The target is a dual specificity phosphatase from Arcobacteraceae.

Target sequence: MHNNLHISKLWNVLPNKLYGMPAPEKKDLQNLSDKKIKSIVCLLEDNSNIEDYNTNGFESLWLPVPDDKAPTFEQVEKLVEFVDEQIQKNNPVAIHCQGGKGRTGTLIASYLISKGTSYEEAMEKIELNQANAIKKDFQINFLKELSKKVR

Starting nanobody binder, numbered sequentially along the chain: QVQLVESGGGLVQPGGSLRLSCAASGFTFKKYTMNWVRQPPGKGLEWVSAILRGGYIRYYADSVEGRFTIIRDNDKKMVYLQMTSLKTEDTAVYYCARVPSSDSEPPFEKARPEGQGTQVTVSS

Backbone model:
Amino acid sequence: MHNNLHISKLWNVLPNKLYGMPAPEKKDLQNLSDKKIKSIVCLLEDNSNIEDYNTNGFESLWLPVPDDKAPTFEQVEKLVEFVDEQIQKNNPVAIHCQGGKGRTGTLIASYLISKGTSYEEAMEKIELNQANAIKKDFQINFLKELSKKVR
Amino acid sequence: QVQLVESGGGLVQPGGSLRLSCAASGFTFKKYTMNWVRQPPGKGLEWVSAILRGGYIRYYADSVEGRFTIIRDNDKKMVYLQMTSLKTEDTAVYYCARVPSSDSEPPFEKARPEGQGTQVTVSS
């Protein structure tokens, strides 16, 4: 039953609340449910997985972010709204892109910054839990700008 | 019936403070970026500030950054503008304005008054 690839790739910054992961396969959805994950945010430009998430009982949010671009500030606002709503219901949220690192780490850091964490502290939390997740200059520059806009 | 009702203006000396309010009704408030715009005497509309739908991300014109704070309350459908360190050039009629939220950059140029506004006069 244990899928070592799926379980070893799930990472968190807020235990029991907010996770990062690579894109799950259909067979991984039961494993997510077994870990009590109730909500999925999909960052892929292709939304074909969203129907599978919904039919398997997950609440989902589609926020397509191209691999070569930062998210938009409007997408961060939508993410924060969704994650806050799910946490208030005691529903853990998993965020994924393809590899579960760069775009996923950027959106998790964006959530932390929007909730009042400094840029520096958010980056430390990401590095501690998923080393080298956020490496691209446009992701780093986006997070610095976000930190200025949320004051 | 869409309504934006501004209040809280008044006469204040330079260096003073005011808090403007905007009560919204008749539309899905949280689907909009909310803005403050102002019209100084004898001039056109000037964009002042914007706040995105979740209330976390804020924008300011250079002339007001550091002095004004925009806030929204989605439960009460209210927008506020906390103004401090007021200058005579801040004298204007202030309006709140809405622009539909999108995944792209907010189009500040499309923010237009829908209410009567509230007068702020900064004078010695």

All structures and outcomes here are computed predictions, and none has been measured.

Suppose the starting binder carries Ser104Asp. Is it predicted to become a poorer binder? No, about as good as before. The binder's Ser104 only grazes the target's Glu74, and aspartate does the same, so the added charge finds no partner. The starting design remains the template, the best design so far, on which mutations are made.

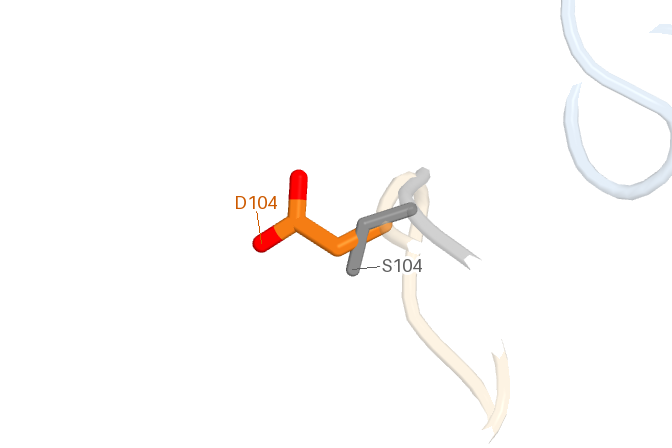
Ser104Asp in the binder, with the old side chain gray and the new one orange; target residues, blue in close-ups, are too distant to appear here. Here and below, any dashes link polar atoms that lie close in one sampled model; some don't hold up in repeat predictions, and the text doesn't count them.

Do Leu52Arg and Tyr59Trp together leave the binder's predicted affinity unchanged? No, it actually increases. Leu52 rests against the target's Phe73, Glu74 and Glu77, all helical residues. Arginine still lies against Phe73 and Glu77 and adds salt bridges to both glutamates. At binder position 59, tryptophan keeps tyrosine's contact with the target's Lys149 and also reaches Phe73.

Nearby contacts shift too: the binder's Arg53 gains a salt bridge to the target's Glu74, while its Tyr56 and Ile57 lose backbone hydrogen bonds to the target's Glu77. Charge pairing, the broader ring or both could explain the gain. This mutant becomes the template.

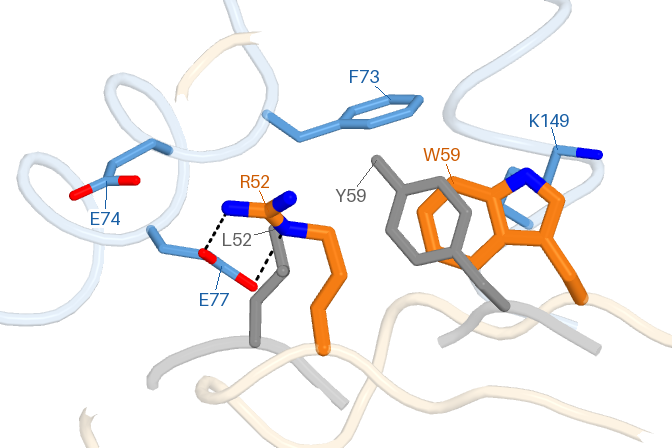
Leu52Arg and Tyr59Trp beside the target's Phe73, Glu74, Glu77 and Lys149.

True or false: Gly54Ser with Arg58Tyr costs the binder some predicted binding. True, binding is lost in the model. In the template, the backbone of Gly54 hydrogen-bonds to the target's Glu77, while Arg58 pairs backbone to backbone with the target's Lys149 and also bonds to the backbone of its Val150. The mutant cannot be placed reliably on the target, so which contact suffers is unknown. Neither mutation is kept.

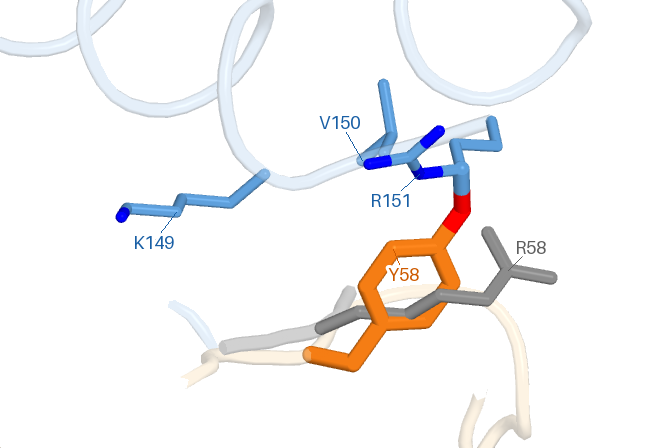
Arg58Tyr beside the target's Lys149, Val150 and Arg151.

Claim: the mutant with Arg52Lys and Tyr56Trp is predicted to bind about as well as the template. True or false? True, about equally. Lysine preserves the positive charge and the salt bridges to the target's Glu74 and Glu77. The binder's Tyr56 lies against the target's Glu77, Val80 and Ser114, and tryptophan extends that footprint to Val76, Leu146 and Val150. Touching more hydrophobic surface brings no net advantage in this pair, and the template stays.

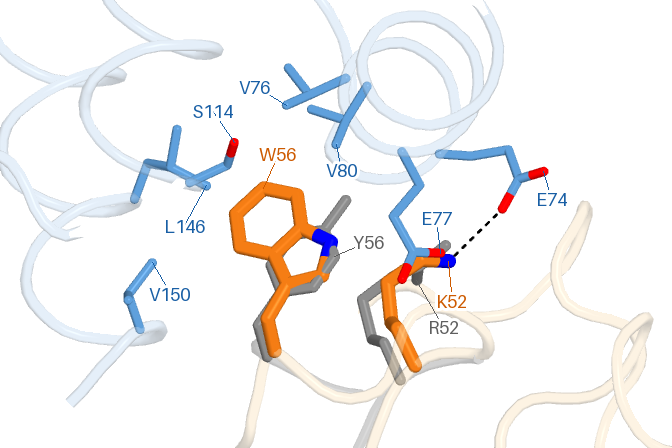
Tyr56Trp and Arg52Lys among the target's Glu74, Val76, Glu77, Val80, Ser114, Leu146 and Val150.

Would Arg52Met tighten or loosen the modelled grip on the target? Neither, likely. Methionine gives up arginine's salt bridges but fits against the target's Phe73, Glu74 and Glu77, and the binder's Tyr56 picks up hydrogen bonds to the target's Glu77 and Asp84. A long, flexible side chain seems to serve at position 52 even without a charge. The template keeps arginine.

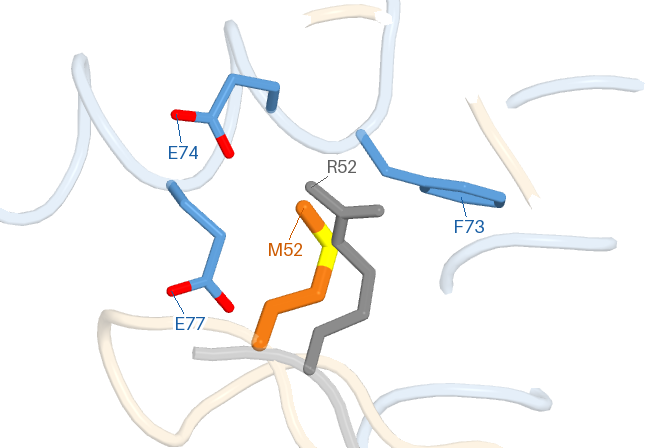
Arg52Met beside the target's Phe73, Glu74 and Glu77.

Suppose Ile57Gln and Asp103Glu are present. Is this expected to be a poorer binder? Yes, a far poorer one. The template's Ile57 nestles among the target's Phe73, Glu77, Leu146 and Lys149, and its Asp103 touches the target's loop residue Thr72. No dependable structure emerges for the mutant complex. A polar amide may suit the greasy surface of Phe73 and Leu146 badly, though the longer acid at binder position 103 could also contribute. Both mutations are dropped.

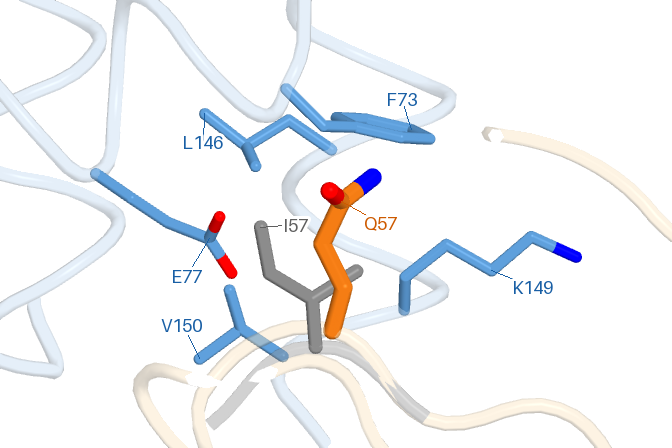
Ile57Gln, laid onto the template's pose, with the target's Phe73, Glu77, Leu146, Lys149 and Val150.

Do Tyr56Gly and Glu105Ala leave the computed affinity intact? No, it drops sharply. Glycine removes the ring that covers the target's Glu77, Val80 and Ser114, and it makes the backbone more flexible. Alanine removes a negative charge near the target's Glu145, which in principle should ease repulsion. Loss of the ring is thus the more plausible cause, but the mutations come together and the mutant's placement is uncertain. The template is unchanged.

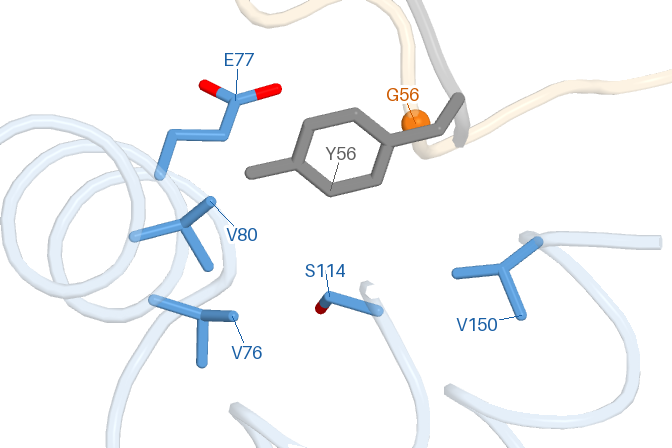
Tyr56Gly with the target's Val76, Glu77, Val80, Ser114 and Val150.

True or false: Arg53Gly with Tyr56Met costs the binder some predicted binding. True, and the loss is large. Glycine cannot make Arg53's salt bridge to the target's Glu74, and methionine lacks the flat face that Tyr56 presents to the target's Glu77, Val80 and Ser114. A floppier loop, poorer packing or both may be responsible, but there is no trustworthy model of the complex to decide. Neither mutation goes forward.

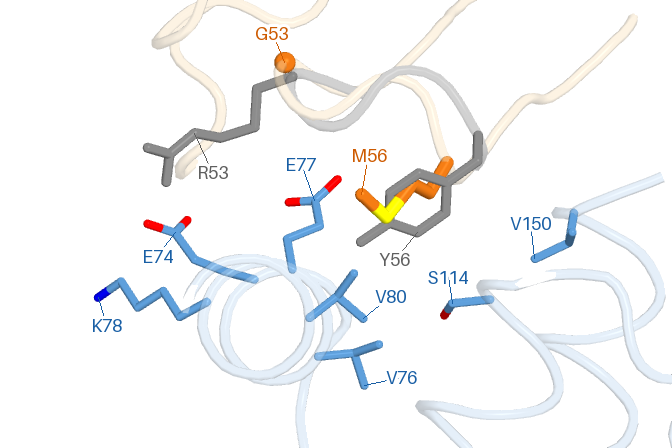
Tyr56Met and Arg53Gly, laid onto the template's pose, near the target's Glu74, Glu77, Val80 and Ser114.

Claim: the mutant with Tyr56Phe and Ser104Asp and the template have about the same predicted affinity. True or false? False; the mutant is predicted to bind better. Phenylalanine keeps tyrosine's contacts with the target's Glu77, Val80 and Ser114 and adds Val76. Binder position 104 makes no consistent contact in this comparison, as either serine or aspartate.

A ring without a hydroxyl plausibly suits the two target valines. Ser104Asp alone makes little difference to the starting design, which also points toward Phe56, although neither mutation is isolated on this background. Both enter the new template.

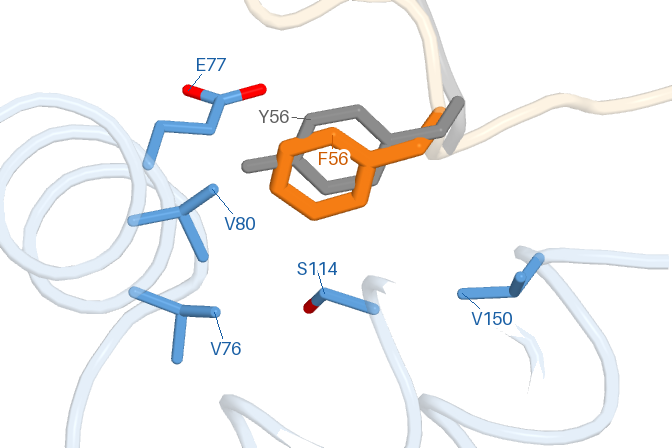
Tyr56Phe with the target's Val76, Glu77, Val80, Ser114 and Val150.

Would Gly54Tyr with Ile57Asp tighten or loosen the predicted grip? Loosen it, greatly. Tyrosine adds bulk where the binder's backbone bonds to the target's Glu77. Aspartate puts a negative charge where Ile57 meets that same glutamate and the target's hydrophobic Phe73 and Leu146. Either could be disruptive, and the mutant finds no convincing position on the target. The template stands.

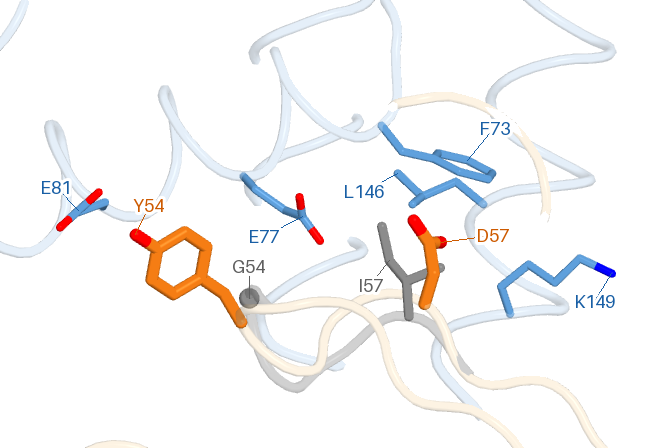
Ile57Asp and Gly54Tyr, laid onto the template's pose, with the target's Phe73, Glu77, Glu81, Leu146 and Lys149.

Suppose Gly54Lys is the only mutation. Does the model make this a poorer binder? Yes, a much poorer one. Lysine leans on the target's Glu77 and forms a salt bridge with its Glu81, but glycine's backbone hydrogen bond to Glu77 disappears. Glycine probably allows a close approach or a backbone turn that a side chain hinders, and the new charge pair does not compensate. Gly54 stays.

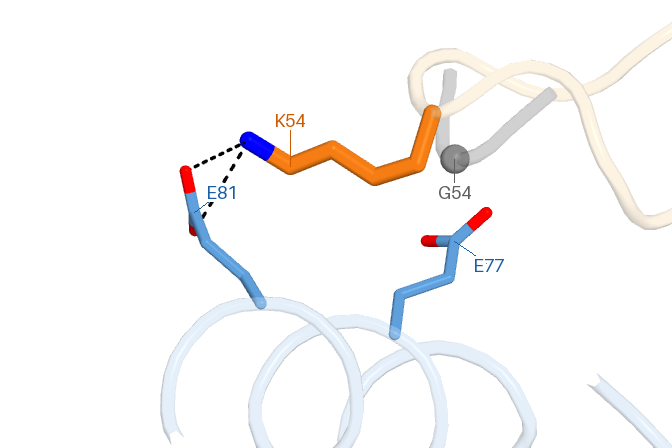
Gly54Lys beside the target's Glu77 and Glu81.

Do Arg52Trp and Arg58Asp leave the predicted affinity intact? No, it falls steeply. In the template, Arg52 lies on the target's Phe73 and forms a salt bridge with its Glu77, while Arg58 bonds to the target's backbone at Lys149 and Val150. A rigid ring may fit poorly at 52, and an acid at 58 may be unwelcome on a target face rich in glutamates. The mutant's binding geometry is unresolved, so these remain guesses. Both arginines are kept.

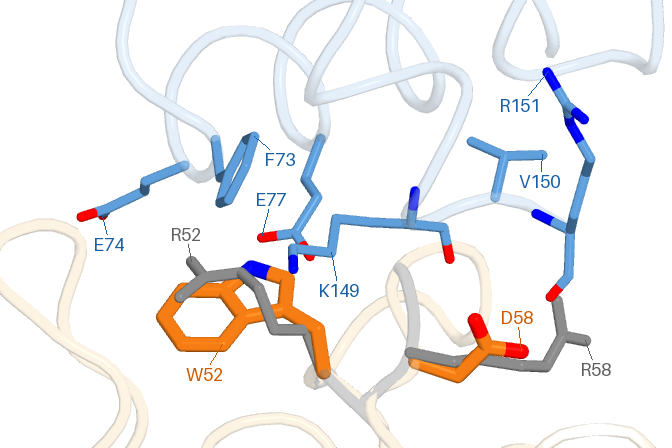
Arg52Trp and Arg58Asp, laid onto the template's pose, with the target's Phe73, Glu74, Glu77, Lys149, Val150 and Arg151.

True or false: Arg53Ser costs the binder some predicted binding. False; it is predicted to gain binding. Arginine's salt bridge to the target's Glu74 goes, and serine only brushes the target's Glu77. The binder's Ile57 also loses contact with that residue. These contacts do not explain the gain, but the salt bridge is evidently dispensable in the model. This mutant becomes the template.

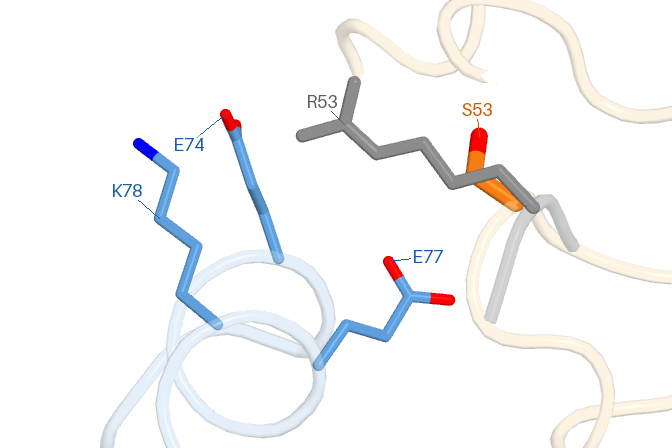
Arg53Ser near the target's Glu74, Glu77 and Lys78.

Claim: the mutant with Arg52Phe and Gly54Glu matches the template in predicted binding. True or false? False; it is predicted to bind far worse. Phenylalanine cannot keep Arg52's salt bridge to the target's Glu77, and glutamate brings bulk and a like charge to where Gly54 bonds to that same residue. The mutant has no reliable docked structure. Its outcome fits a need for glycine at 54 without ruling out harm at 52, and neither mutation is kept.

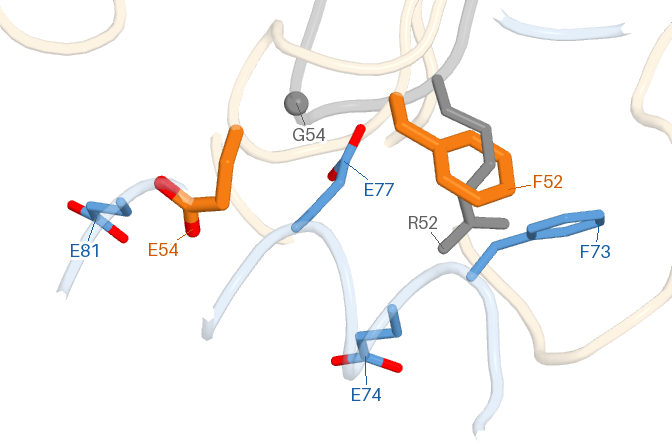
Arg52Phe and Gly54Glu with the target's Phe73, Glu74, Glu77 and Glu81.

Would Phe56Tyr with Trp59Tyr tighten or loosen the computed grip? Loosen it, by a wide margin. Both mutations restore starting residues. Tyr56 gains hydrogen bonds to the target's Asp84 and, through its backbone, Glu77, but leaves Val76. Tyr59 still touches the target's Lys149 but no longer reaches Phe73. The binder's Asp104, which in the current template rests on that phenylalanine and bonds to its backbone, loses both contacts. Hydrophobic coverage seems to be worth more here than the added hydrogen bonds. The template stays.

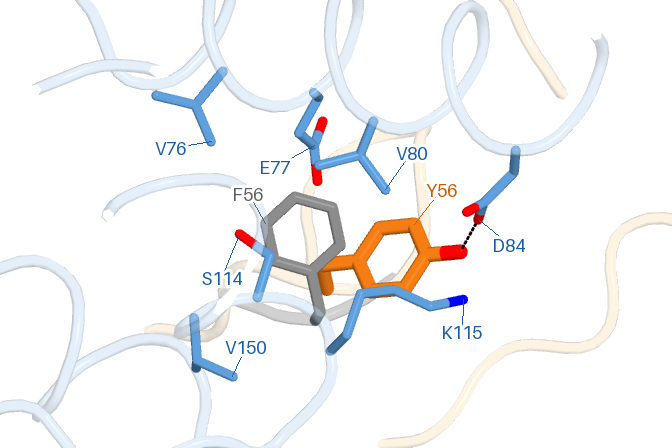
Phe56Tyr among the target's Val76, Glu77, Val80, Asp84 and Ser114.

Suppose Phe56Trp and Arg58Tyr are present. Is the binder predicted to become poorer? Yes, far poorer. Tryptophan retains phenylalanine's contacts and adds the target's Leu146 and Val150. Tyr58 keeps the backbone pairing with the target's Lys149 but trades the hydrogen bond to Val150 for packing against Val150 and Arg151. The binder's Ile57 also slips off the target's Lys149.

Tryptophan at 56 is tolerated in an earlier pair, whereas both mutants containing Arg58Tyr fare worse. Suspicion therefore falls on Tyr58, though it is not tested alone. Both mutations are dropped.

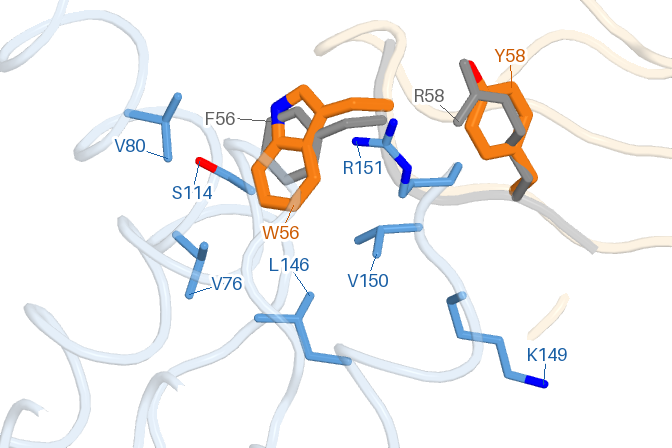
Phe56Trp and Arg58Tyr with the target's Val76, Val80, Ser114, Leu146, Lys149, Val150 and Arg151.

Does Phe56Ile leave the predicted affinity intact? No, it drops. Isoleucine still touches the target's Glu77 and Ser114 and gains a backbone hydrogen bond to Glu77, but it misses Val76 and Val80. The binder's Ile57 and Asp104 lose their hold on the target's Leu146 and Phe73, respectively, although its Arg52 gains a salt bridge to the target's Glu74. Being hydrophobic appears insufficient at 56 without the reach of a ring. Phe56 stays.

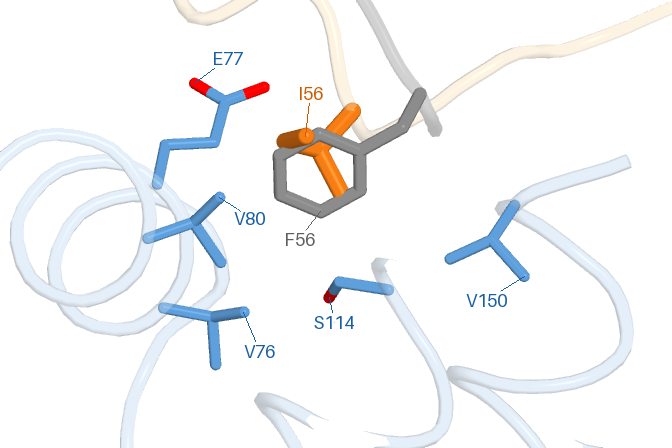
Phe56Ile with the target's Val76, Glu77, Val80, Ser114 and Val150.

True or false: Asp104Ile costs the binder some predicted binding. True, a great deal of it. The template's Asp104 sits against the target's Thr72 and Phe73 and hydrogen-bonds to the backbone of Phe73, where a loop enters a helix. Isoleucine's side chain cannot make that bond, and the mutant settles into no clear binding position. Since serine and aspartate perform alike in the starting design, the site may simply prefer a small polar residue to a bulky, greasy one. Asp104 is kept.

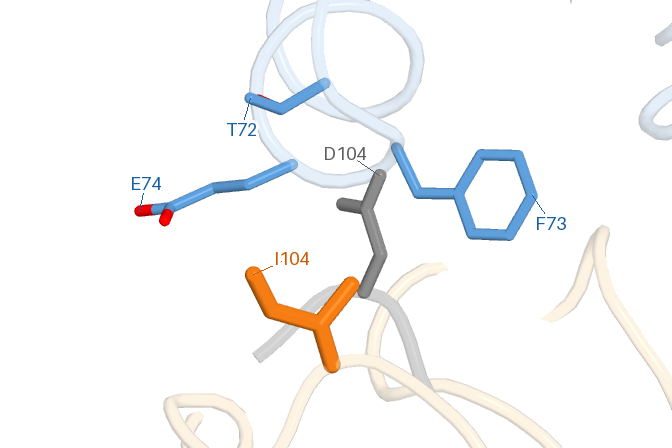
Asp104Ile, laid onto the template's pose, with the target's Thr72, Phe73 and Glu74.

The best design overall carries Leu52Arg, Arg53Ser, Tyr56Phe, Tyr59Trp and Ser104Asp. It is predicted to bind far better than the starting nanobody, and its interface is modelled with confidence.

Final sequence: QVQLVESGGGLVQPGGSLRLSCAASGFTFKKYTMNWVRQPPGKGLEWVSAIRSGGFIRWYADSVEGRFTIIRDNDKKMVYLQMTSLKTEDTAVYYCARVPSSDDEPPFEKARPEGQGTQVTVSS

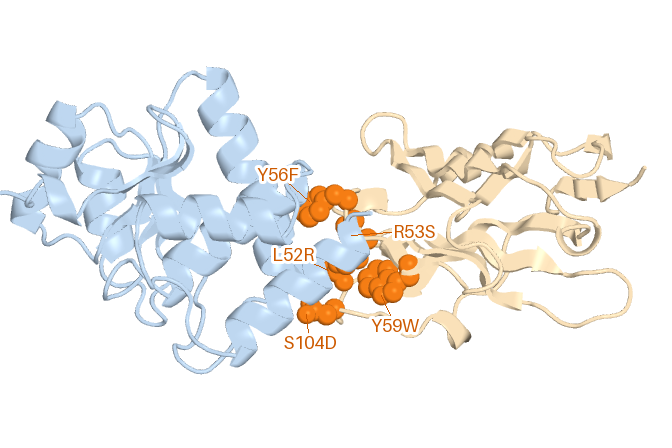
The whole final complex, with the target pale blue, the binder pale orange and the side chains that differ from the start as orange spheres.

The predictions favor a binder that covers the target's hydrophobic Phe73, Val76, Val80 and Leu146 while giving its Glu77 polar partners. Binder positions 52 to 59 carry most of this interface. The favored set has phenylalanine at 56 to reach the target's valines, isoleucine at 57 against its Phe73 and Leu146, and tryptophan at 59 spanning its Phe73 and Lys149. Glycine at 54 offers a backbone bond to the target's Glu77, and arginine at 58 holds the target's backbone at Lys149 and Val150. The evidence for 57, 58 and 59 comes only from paired mutations.

Binder position 52 accepts long, flexible arginine, lysine or methionine, and 53 does better with serine than arginine. At the edges, the binder's Asp104 supplies a small polar group beside the target's Thr72 and Phe73, and its Lys30, never varied, pairs with the target's Glu81.

The predictions argue against adding a side chain at 54, removing the ring at 56 or placing isoleucine at 104. Less directly, they disfavor polar residues at 57, aromatic ones at 52 and replacing Arg58. They also caution against chasing an extra salt bridge or hydrogen bond at the expense of close backbone fit or hydrophobic packing.